Engineer: A tryptophan flanked by methionines and lysines marks this site on the Legionella 16 kD immunogenic protein.

The target sequence is: MFKRIVWLPILMMTASLAAPVYAASSTDSTDQPATTSSQTSSSTDNSTGNGQQCPPMKRWQEMVQTLQLTQDQQDKIKAIKDNAKSTMKDNWQQMKSIREEMKALVMSPTLDQAKLDSLIQQKTNLMASMMKTKITMKNQIYNLLNDQQKQQYQTLMSQWEAKRKQMWQNMGC

The starting minibinder, our current lead, is: MEHISLNEILRELGRVMVYFEDRGSRLGMILASWKTMERVLEYNDDPKERDIMYDMFLDEFPE

A model of the two together, with the target as the first chain:
Amino acid sequence: MFKRIVWLPILMMTASLAAPVYAASSTDSTDQPATTSSQTSSSTDNSTGNGQQCPPMKRWQEMVQTLQLTQDQQDKIKAIKDNAKSTMKDNWQQMKSIREEMKALVMSPTLDQAKLDSLIQQKTNLMASMMKTKITMKNQIYNLLNDQQKQQYQTLMSQWEAKRKQMWQNMGC
Amino acid sequence: MEHISLNEILRELGRVMVYFEDRGSRLGMILASWKTMERVLEYNDDPKERDIMYDMFLDEFPE
């Protein structure tokens, strides 16, 4: 029952106050609803993701197949995603650093107001950078698509929205 | 002993996300995704699993 228990996510502020039921060591482990479709077609390029098609990568594969992306489009999208991911990793590393500095301020004998204001500004800037990175990446990818692919992508996005709860239910292989 | 696998973290997140989805709480889902990234960085040191989480944050998690 350590700090790995789900208590932590539920105890976080707002979320924990209404749903302790799920954090109870209750039983449910709804388990992994492995909806593994057999079509994993080995197109897993190296990702050896052990289990079948663990959901986190499913949207990309679905986009490639549904829109029939050319290899050139796939290569360009990979470069866009790699760049966004590099920025995201750097941002999250800085967020971790800021979290540690804020913890130290909480325990300091006299709160350094200027340092606190600076850390708040840095955190706000990183959060904005992460949002901008996601939107910029999606826009850059969208603009690599031809008109027919754009229409198919809009339909695919609606389907993803309609199935979002099911996706949450199936997370974790 | 401190390591928590990605699958375990994602199962916990999925249950929380269903809870917030049923209540129409987009804010709850956004906060849960951010806290999950914090948990990954604190308790999962496998570079390949962390890499998957960055992809999920970019592709699947709400903004």

Analyst: That is target Trp92, which meets the binder's second and third helices, while the first helix lies against target Trp168. All structures and outcomes here come from computation, not measurement.

Engineer: In the binder, is glutamate 2 to lysine with glutamate 12 to valine harmful or helpful?

Analyst: Neither; the prediction is roughly neutral. Loop position 2 has no lasting contact either way, and first-helix position 12 only loses a glancing touch on target Arg4 and Val6. Neutral candidates are not carried forward.

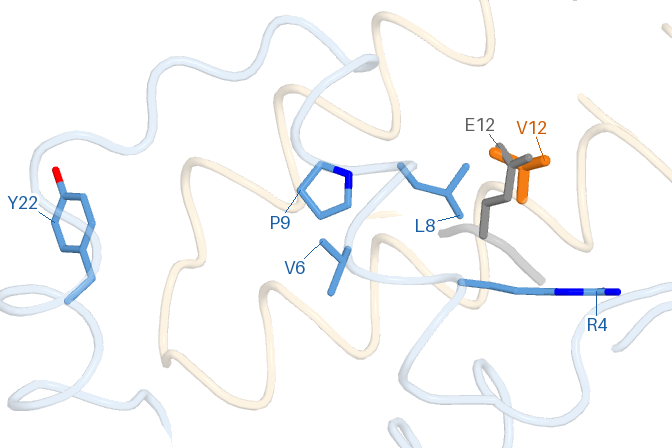
Glutamate 12 to valine near target Arg4 and Val6, with the old side chain gray, the new orange and target residues blue. In every panel, a dashed line is a polar contact in that particular model; the description keeps to bonds found in a majority of the models.

Engineer: How would you characterise arginine 15 to methionine with phenylalanine 57 to tyrosine?

Analyst: Very unfavourable: predicted binding suffers greatly, with no reliable placement. Binder Arg15 has no stable partner, but third-helix Phe57 rests on target Met88 and Trp92. The added hydroxyl may not fit there, though neither mutation is isolated.

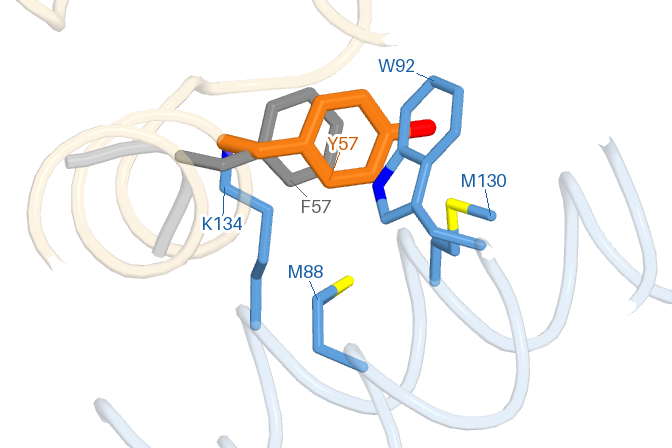
Phenylalanine 57 to tyrosine, overlaid on the earlier pose, beside target Met88 and Trp92.

Engineer: With arginine 11 to tyrosine and aspartate 59 to asparagine, would the binder hold more firmly?

Analyst: No, it is predicted to hold about as before. Position 11 only grazes the target either way. Binder Asn59 gives up a salt bridge to target Lys81, suggesting that this pairing is dispensable.

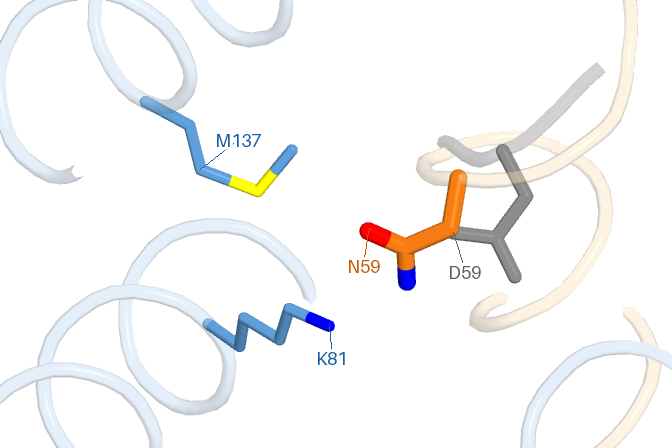
Aspartate 59 to asparagine beside target Lys81 and Met137.

Engineer: What is your estimate for glutamate 38 to aspartate with glutamate 42 to glutamine?

Analyst: It likely maintains binding, as modelled. The salt bridge to target Arg99 moves along the binder's second helix from position 42 to 38, so one acid may substitute for the other.

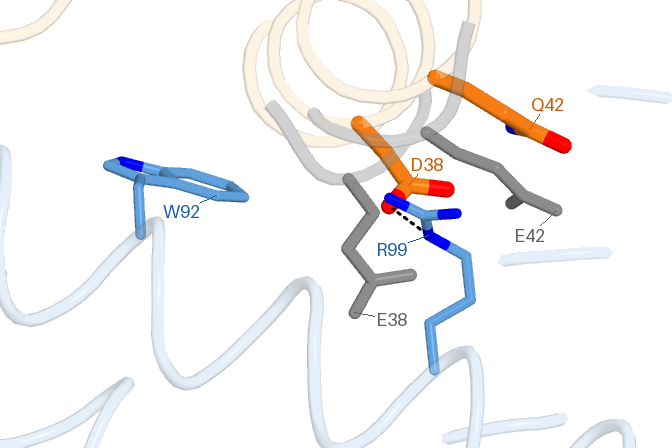
Glutamate 38 to aspartate and glutamate 42 to glutamine near target Trp92 and Arg99.

Engineer: What do isoleucine 52 to methionine and leucine 58 to arginine do to the complex?

Analyst: They weaken it sharply in the prediction, leaving no trustworthy arrangement. Binder Ile52 touches target Met57, while Leu58 nestles among target Ala84, Lys85, Met88 and Met137. Burying a positive charge beside a lysine is the likelier problem.

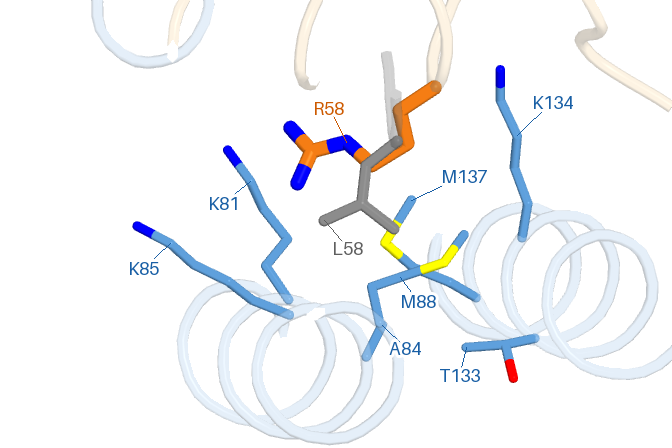
Leucine 58 to arginine among target Ala84, Lys85, Met88 and Met137.

Engineer: Does asparagine 7 to methionine with phenylalanine 61 to tryptophan help or harm?

Analyst: Neither, by prediction. Position 7 still lies against target Cys173. Position 61, in the binder's tail, keeps its hydrogen bond to target Lys134, a backbone contact that plausibly tolerates different side chains.

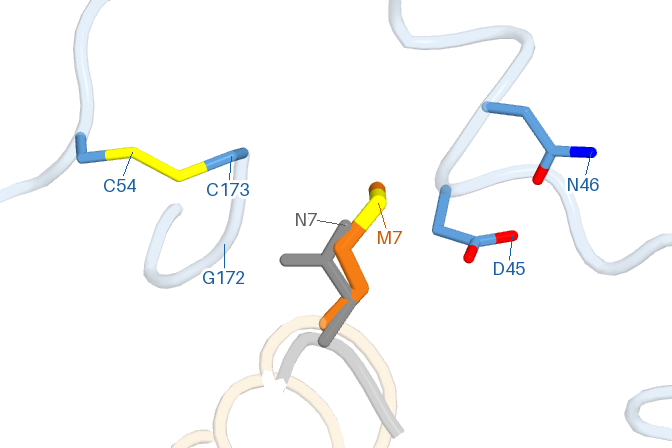
Asparagine 7 to methionine near target Gly172 and Cys173.

Engineer: What is the effect of isoleucine 4 to serine with lysine 35 to valine?

Analyst: Neutral: computed binding is essentially unaltered. Neither loop position 4 nor second-helix position 35 consistently reaches the target, before or after.

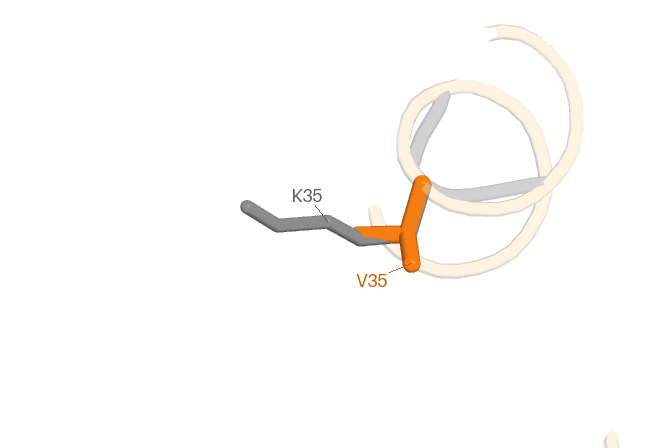
Lysine 35 to valine, with the old binder overlaid on the new pose and no target residue close enough to draw.

Engineer: Would phenylalanine 57 to leucine with proline 62 to glutamate give a firmer hold?

Analyst: No, the expected hold is similar. Binder Leu57 still meets target Met88 and Trp92, so a ring seems unnecessary. Binder Glu62 exchanges a backbone hydrogen bond to target Lys134 for a salt bridge to Arg164, but approaches the target's like-charged Glu161.

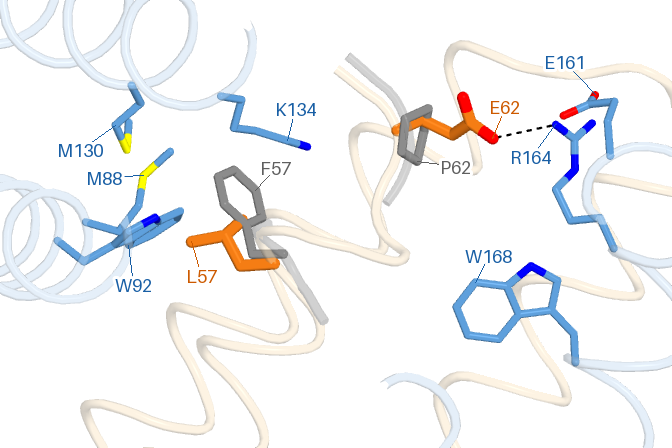
Phenylalanine 57 to leucine and proline 62 to glutamate with target Trp92, Glu161 and Arg164.

Engineer: Does phenylalanine 57 to histidine with phenylalanine 61 to leucine improve, impair or maintain binding?

Analyst: It is predicted to maintain it. Binder His57 preserves the packing and hydrogen-bonds to target Trp92, while binder Leu61 reaches target Trp168. Losing binder Pro62's backbone hydrogen bond may offset those gains.

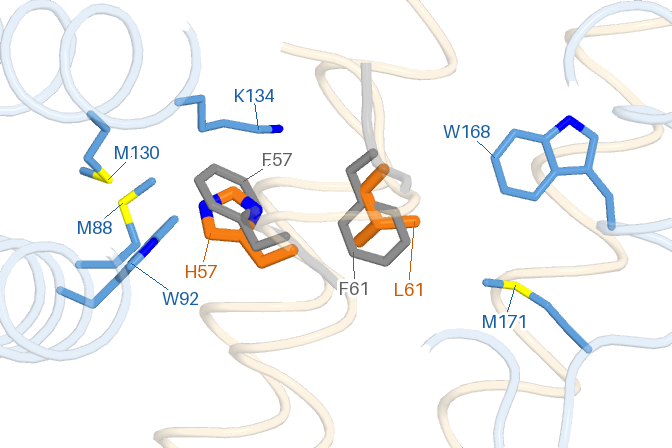
Phenylalanine 57 to histidine and phenylalanine 61 to leucine with target Trp92 and Trp168.

Engineer: What does tryptophan 34 to tyrosine do to the complex?

Analyst: It strengthens the modelled complex, and this candidate becomes the current lead. Second-helix Tyr34 keeps target Trp92 and Met130 but lets go of Met95 and Met127. A smaller ring may settle more comfortably as the binder shifts, although the contacts alone don't explain the gain.

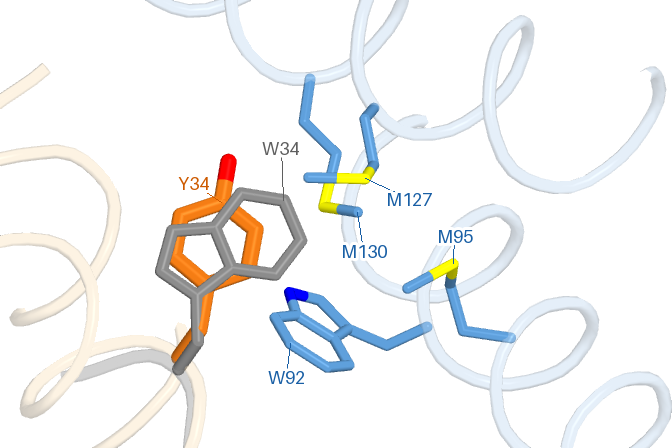
Tryptophan 34 to tyrosine among target Trp92, Met95, Met127 and Met130.

Engineer: Is leucine 41 to tyrosine with glutamate 42 to leucine harmful or helpful?

Analyst: Very harmful, by prediction, and no dependable complex emerges. In the current lead, Leu41 leans on target Trp92 and Glu42 pairs with target Arg99. Crowding by tyrosine, loss of the acid, or both could be responsible.

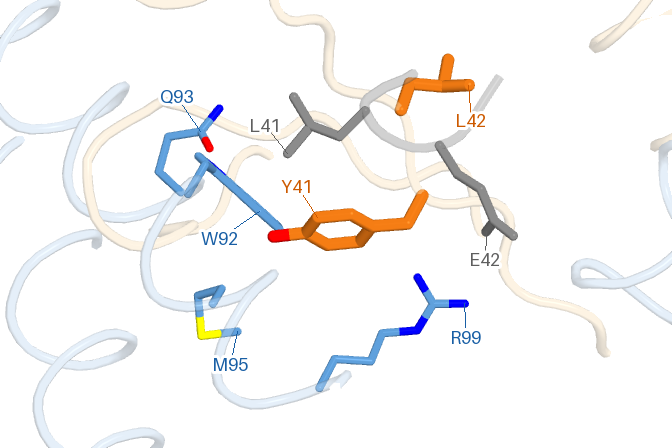
Leucine 41 to tyrosine and glutamate 42 to leucine, overlaid on the earlier pose, near target Trp92 and Arg99.

Engineer: How would you characterise methionine 56 to phenylalanine?

Analyst: Unfavourable: predicted binding suffers. This third-helix position keeps target Pro56 and adds Trp168 and Met171, but binder Glu21 loses its packing and hydrogen bond with target Trp168. The rigid ring may disturb the first helix's fit.

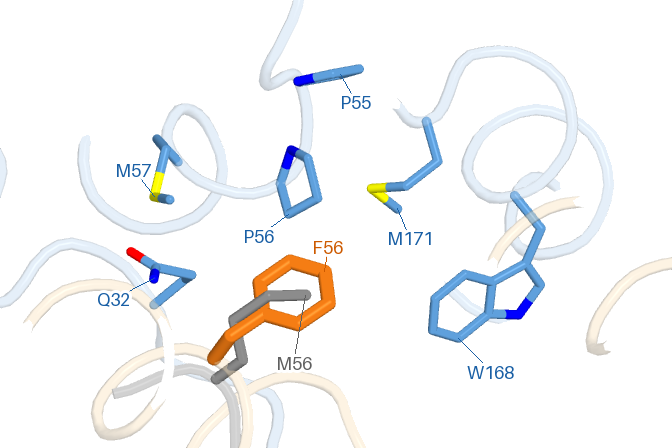
Methionine 56 to phenylalanine near target Pro56, Trp168 and Met171.

Engineer: With glutamate 42 to phenylalanine and glutamate 63 to methionine, would the binder grip harder?

Analyst: No, the computed grip is much the same. Salt bridges to target Arg99 and Lys138 give way to packing: binder Phe42 against target Lys96, Arg99 and Glu100, and binder Met63 against target Lys134 and Ile135. The exchange appears even.

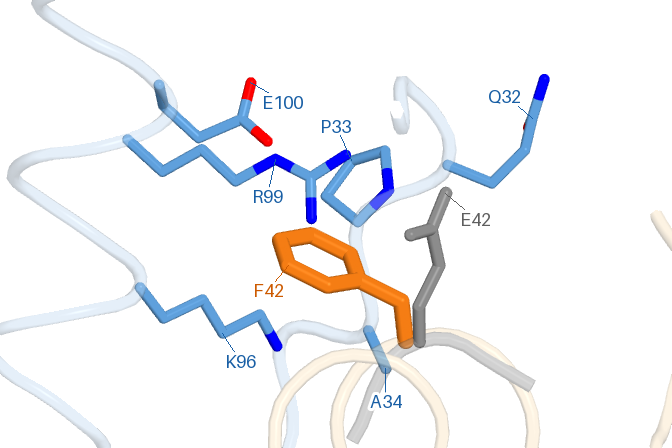
Glutamate 42 to phenylalanine near target Lys96, Arg99 and Glu100, with the old binder overlaid on the new pose.

Engineer: What is your estimate for tyrosine 54 to tryptophan with glutamate 63 to tryptophan?

Analyst: It likely impairs binding, as modelled. Binder Trp54 adds target Met88, and binder Trp63 meets target Met131, Lys134 and Ile135. However, salt bridges to target Lys138 and, from binder Asp51, to target Lys89 disappear. Either bulky ring could be at fault.

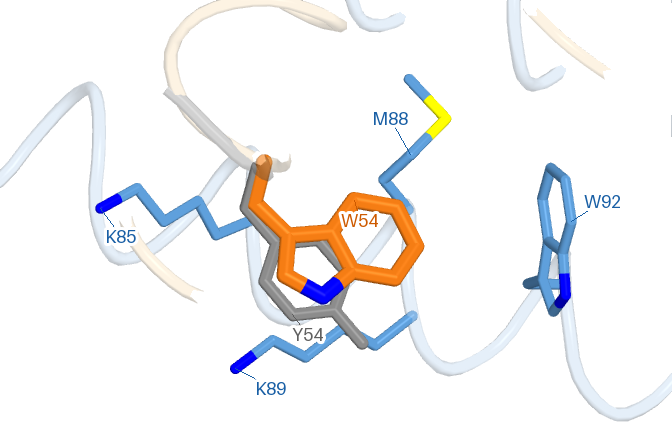
Tyrosine 54 to tryptophan near target Met88, Lys89 and Trp92, with the old binder overlaid on the new pose.

Engineer: What does methionine 29 to leucine do to the strength of the complex?

Analyst: Nothing notable is predicted. Both hydrophobic side chains merely brush target Arg164 and Trp168 from the second helix.

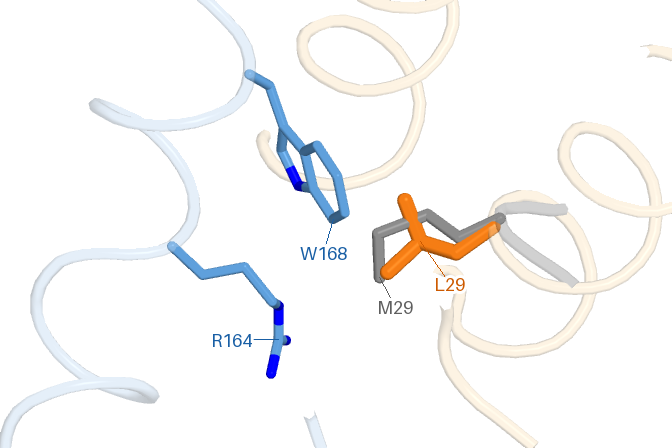
Methionine 29 to leucine near target Arg164 and Trp168, with the old binder overlaid on the new pose.

Engineer: Does serine 25 to asparagine with tyrosine 34 to phenylalanine help or harm?

Analyst: Neither, in the prediction. Loop position 25 stays off the interface. Binder Phe34 retains target Trp92 and Met130 and adds Met127, suggesting that ring size matters more than the hydroxyl.

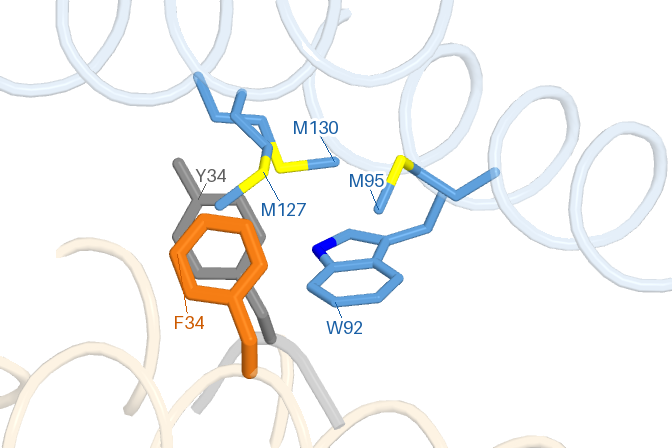
Tyrosine 34 to phenylalanine among target Trp92, Met127 and Met130.

Engineer: What is the effect of arginine 23 to glutamate?

Analyst: Neutral: expected binding is about unchanged. Neither side chain has a regular target partner, which probably explains why this first-helix position tolerates charge reversal.

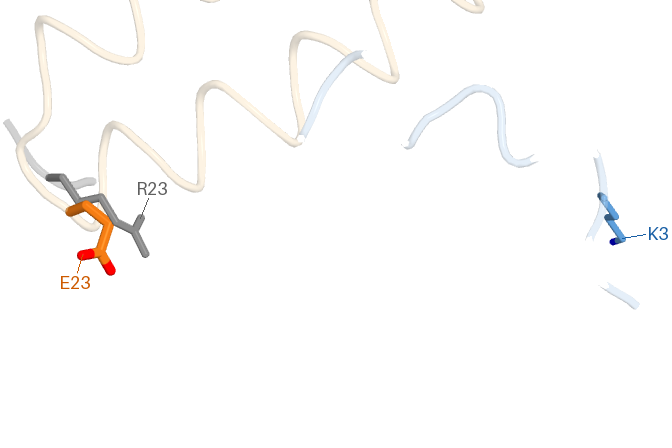
Arginine 23 to glutamate with target Lys3.

Engineer: Would aspartate 59 to glutamate with glutamate 60 to phenylalanine give a firmer hold?

Analyst: Yes, a firmer hold is predicted, making this the current lead. Binder Glu59 preserves the salt bridge to target Lys81. Binder Phe60 gives up a salt bridge to target Arg59 but still lies against it, adding target Pro55, Pro56 and Met167. Aromatic rings suit such nonpolar surfaces, though the two mutations' contributions aren't separated.

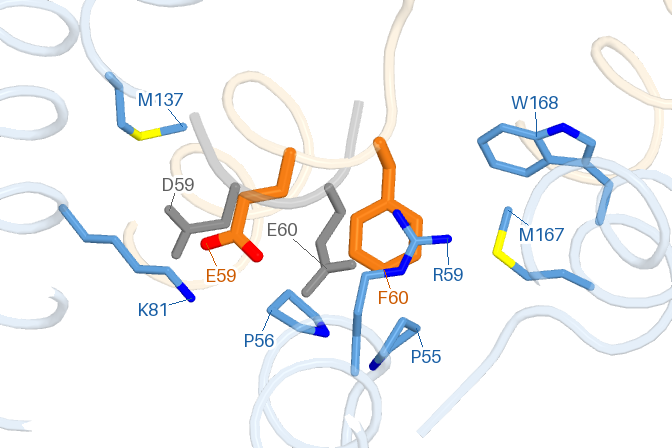
Glutamate 60 to phenylalanine and aspartate 59 to glutamate with target Pro55, Pro56, Arg59, Lys81 and Met167.

Engineer: Does aspartate 55 to leucine with glutamate 63 to glutamine improve, impair or maintain binding?

Analyst: It is expected to improve it, and becomes the current lead. Binder Leu55 stays against target Pro56 and Lys85 without the salt bridge. Binder Gln63 leaves target Met131, Ile135 and Lys138 for Lys134. Leucine may better suit the proline ring and lysine's hydrocarbon stem, but either mutation could supply the gain.

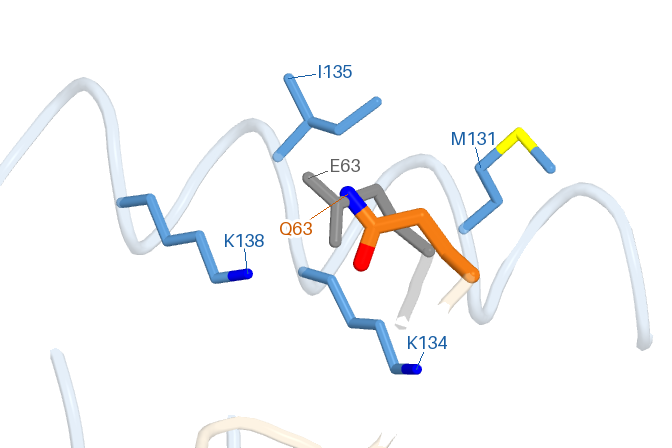
Glutamate 63 to glutamine near target Met131, Lys134, Ile135 and Lys138.

Engineer: Which candidate is best overall?

Analyst: That one, predicted to be far better than the start. It carries Tyr34, Leu55, Glu59, Phe60 and Gln63.

Its sequence is: MEHISLNEILRELGRVMVYFEDRGSRLGMILASYKTMERVLEYNDDPKERDIMYLMFLEFFPQ

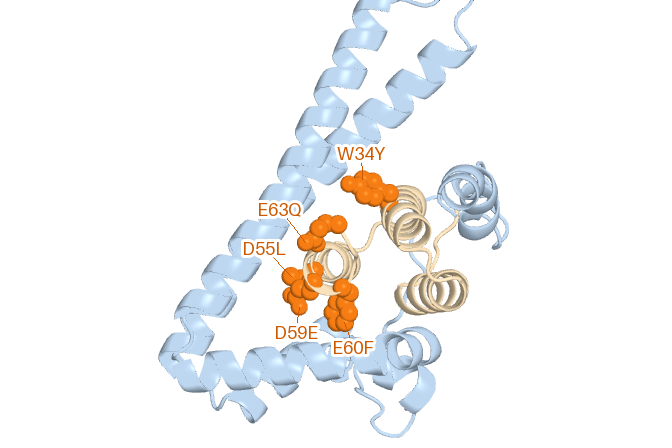
The final complex, with the target pale blue, the binder pale orange and side chains that differ from the start as orange spheres.

Engineer: What does this target want from a binder?

Analyst: The predictions favour closely fitted hydrophobic packing bordered by acids. Around target Trp92, that means tyrosine or phenylalanine at binder position 34, phenylalanine, leucine or histidine at 57, and keeping Leu41, Tyr54 and nearby Leu58. Against the target's Pro55 and Pro56 patch, they favour binder Leu55, flexible Met56 and aromatic Phe60, although Leu55 and Phe60 each arrive with a companion mutation.

The best candidate also keeps binder Met17, Val18 and Glu21 against target Trp168, and acids facing target Lys81, Lys85, Arg99, Arg164 and Lys165, though some salt bridges appear expendable. The predictions argue against phenylalanine at binder position 56 and, less certainly because those mutations come paired, against arginine at 58, tyrosine at 41 or 57, and tryptophan at 54 or 63.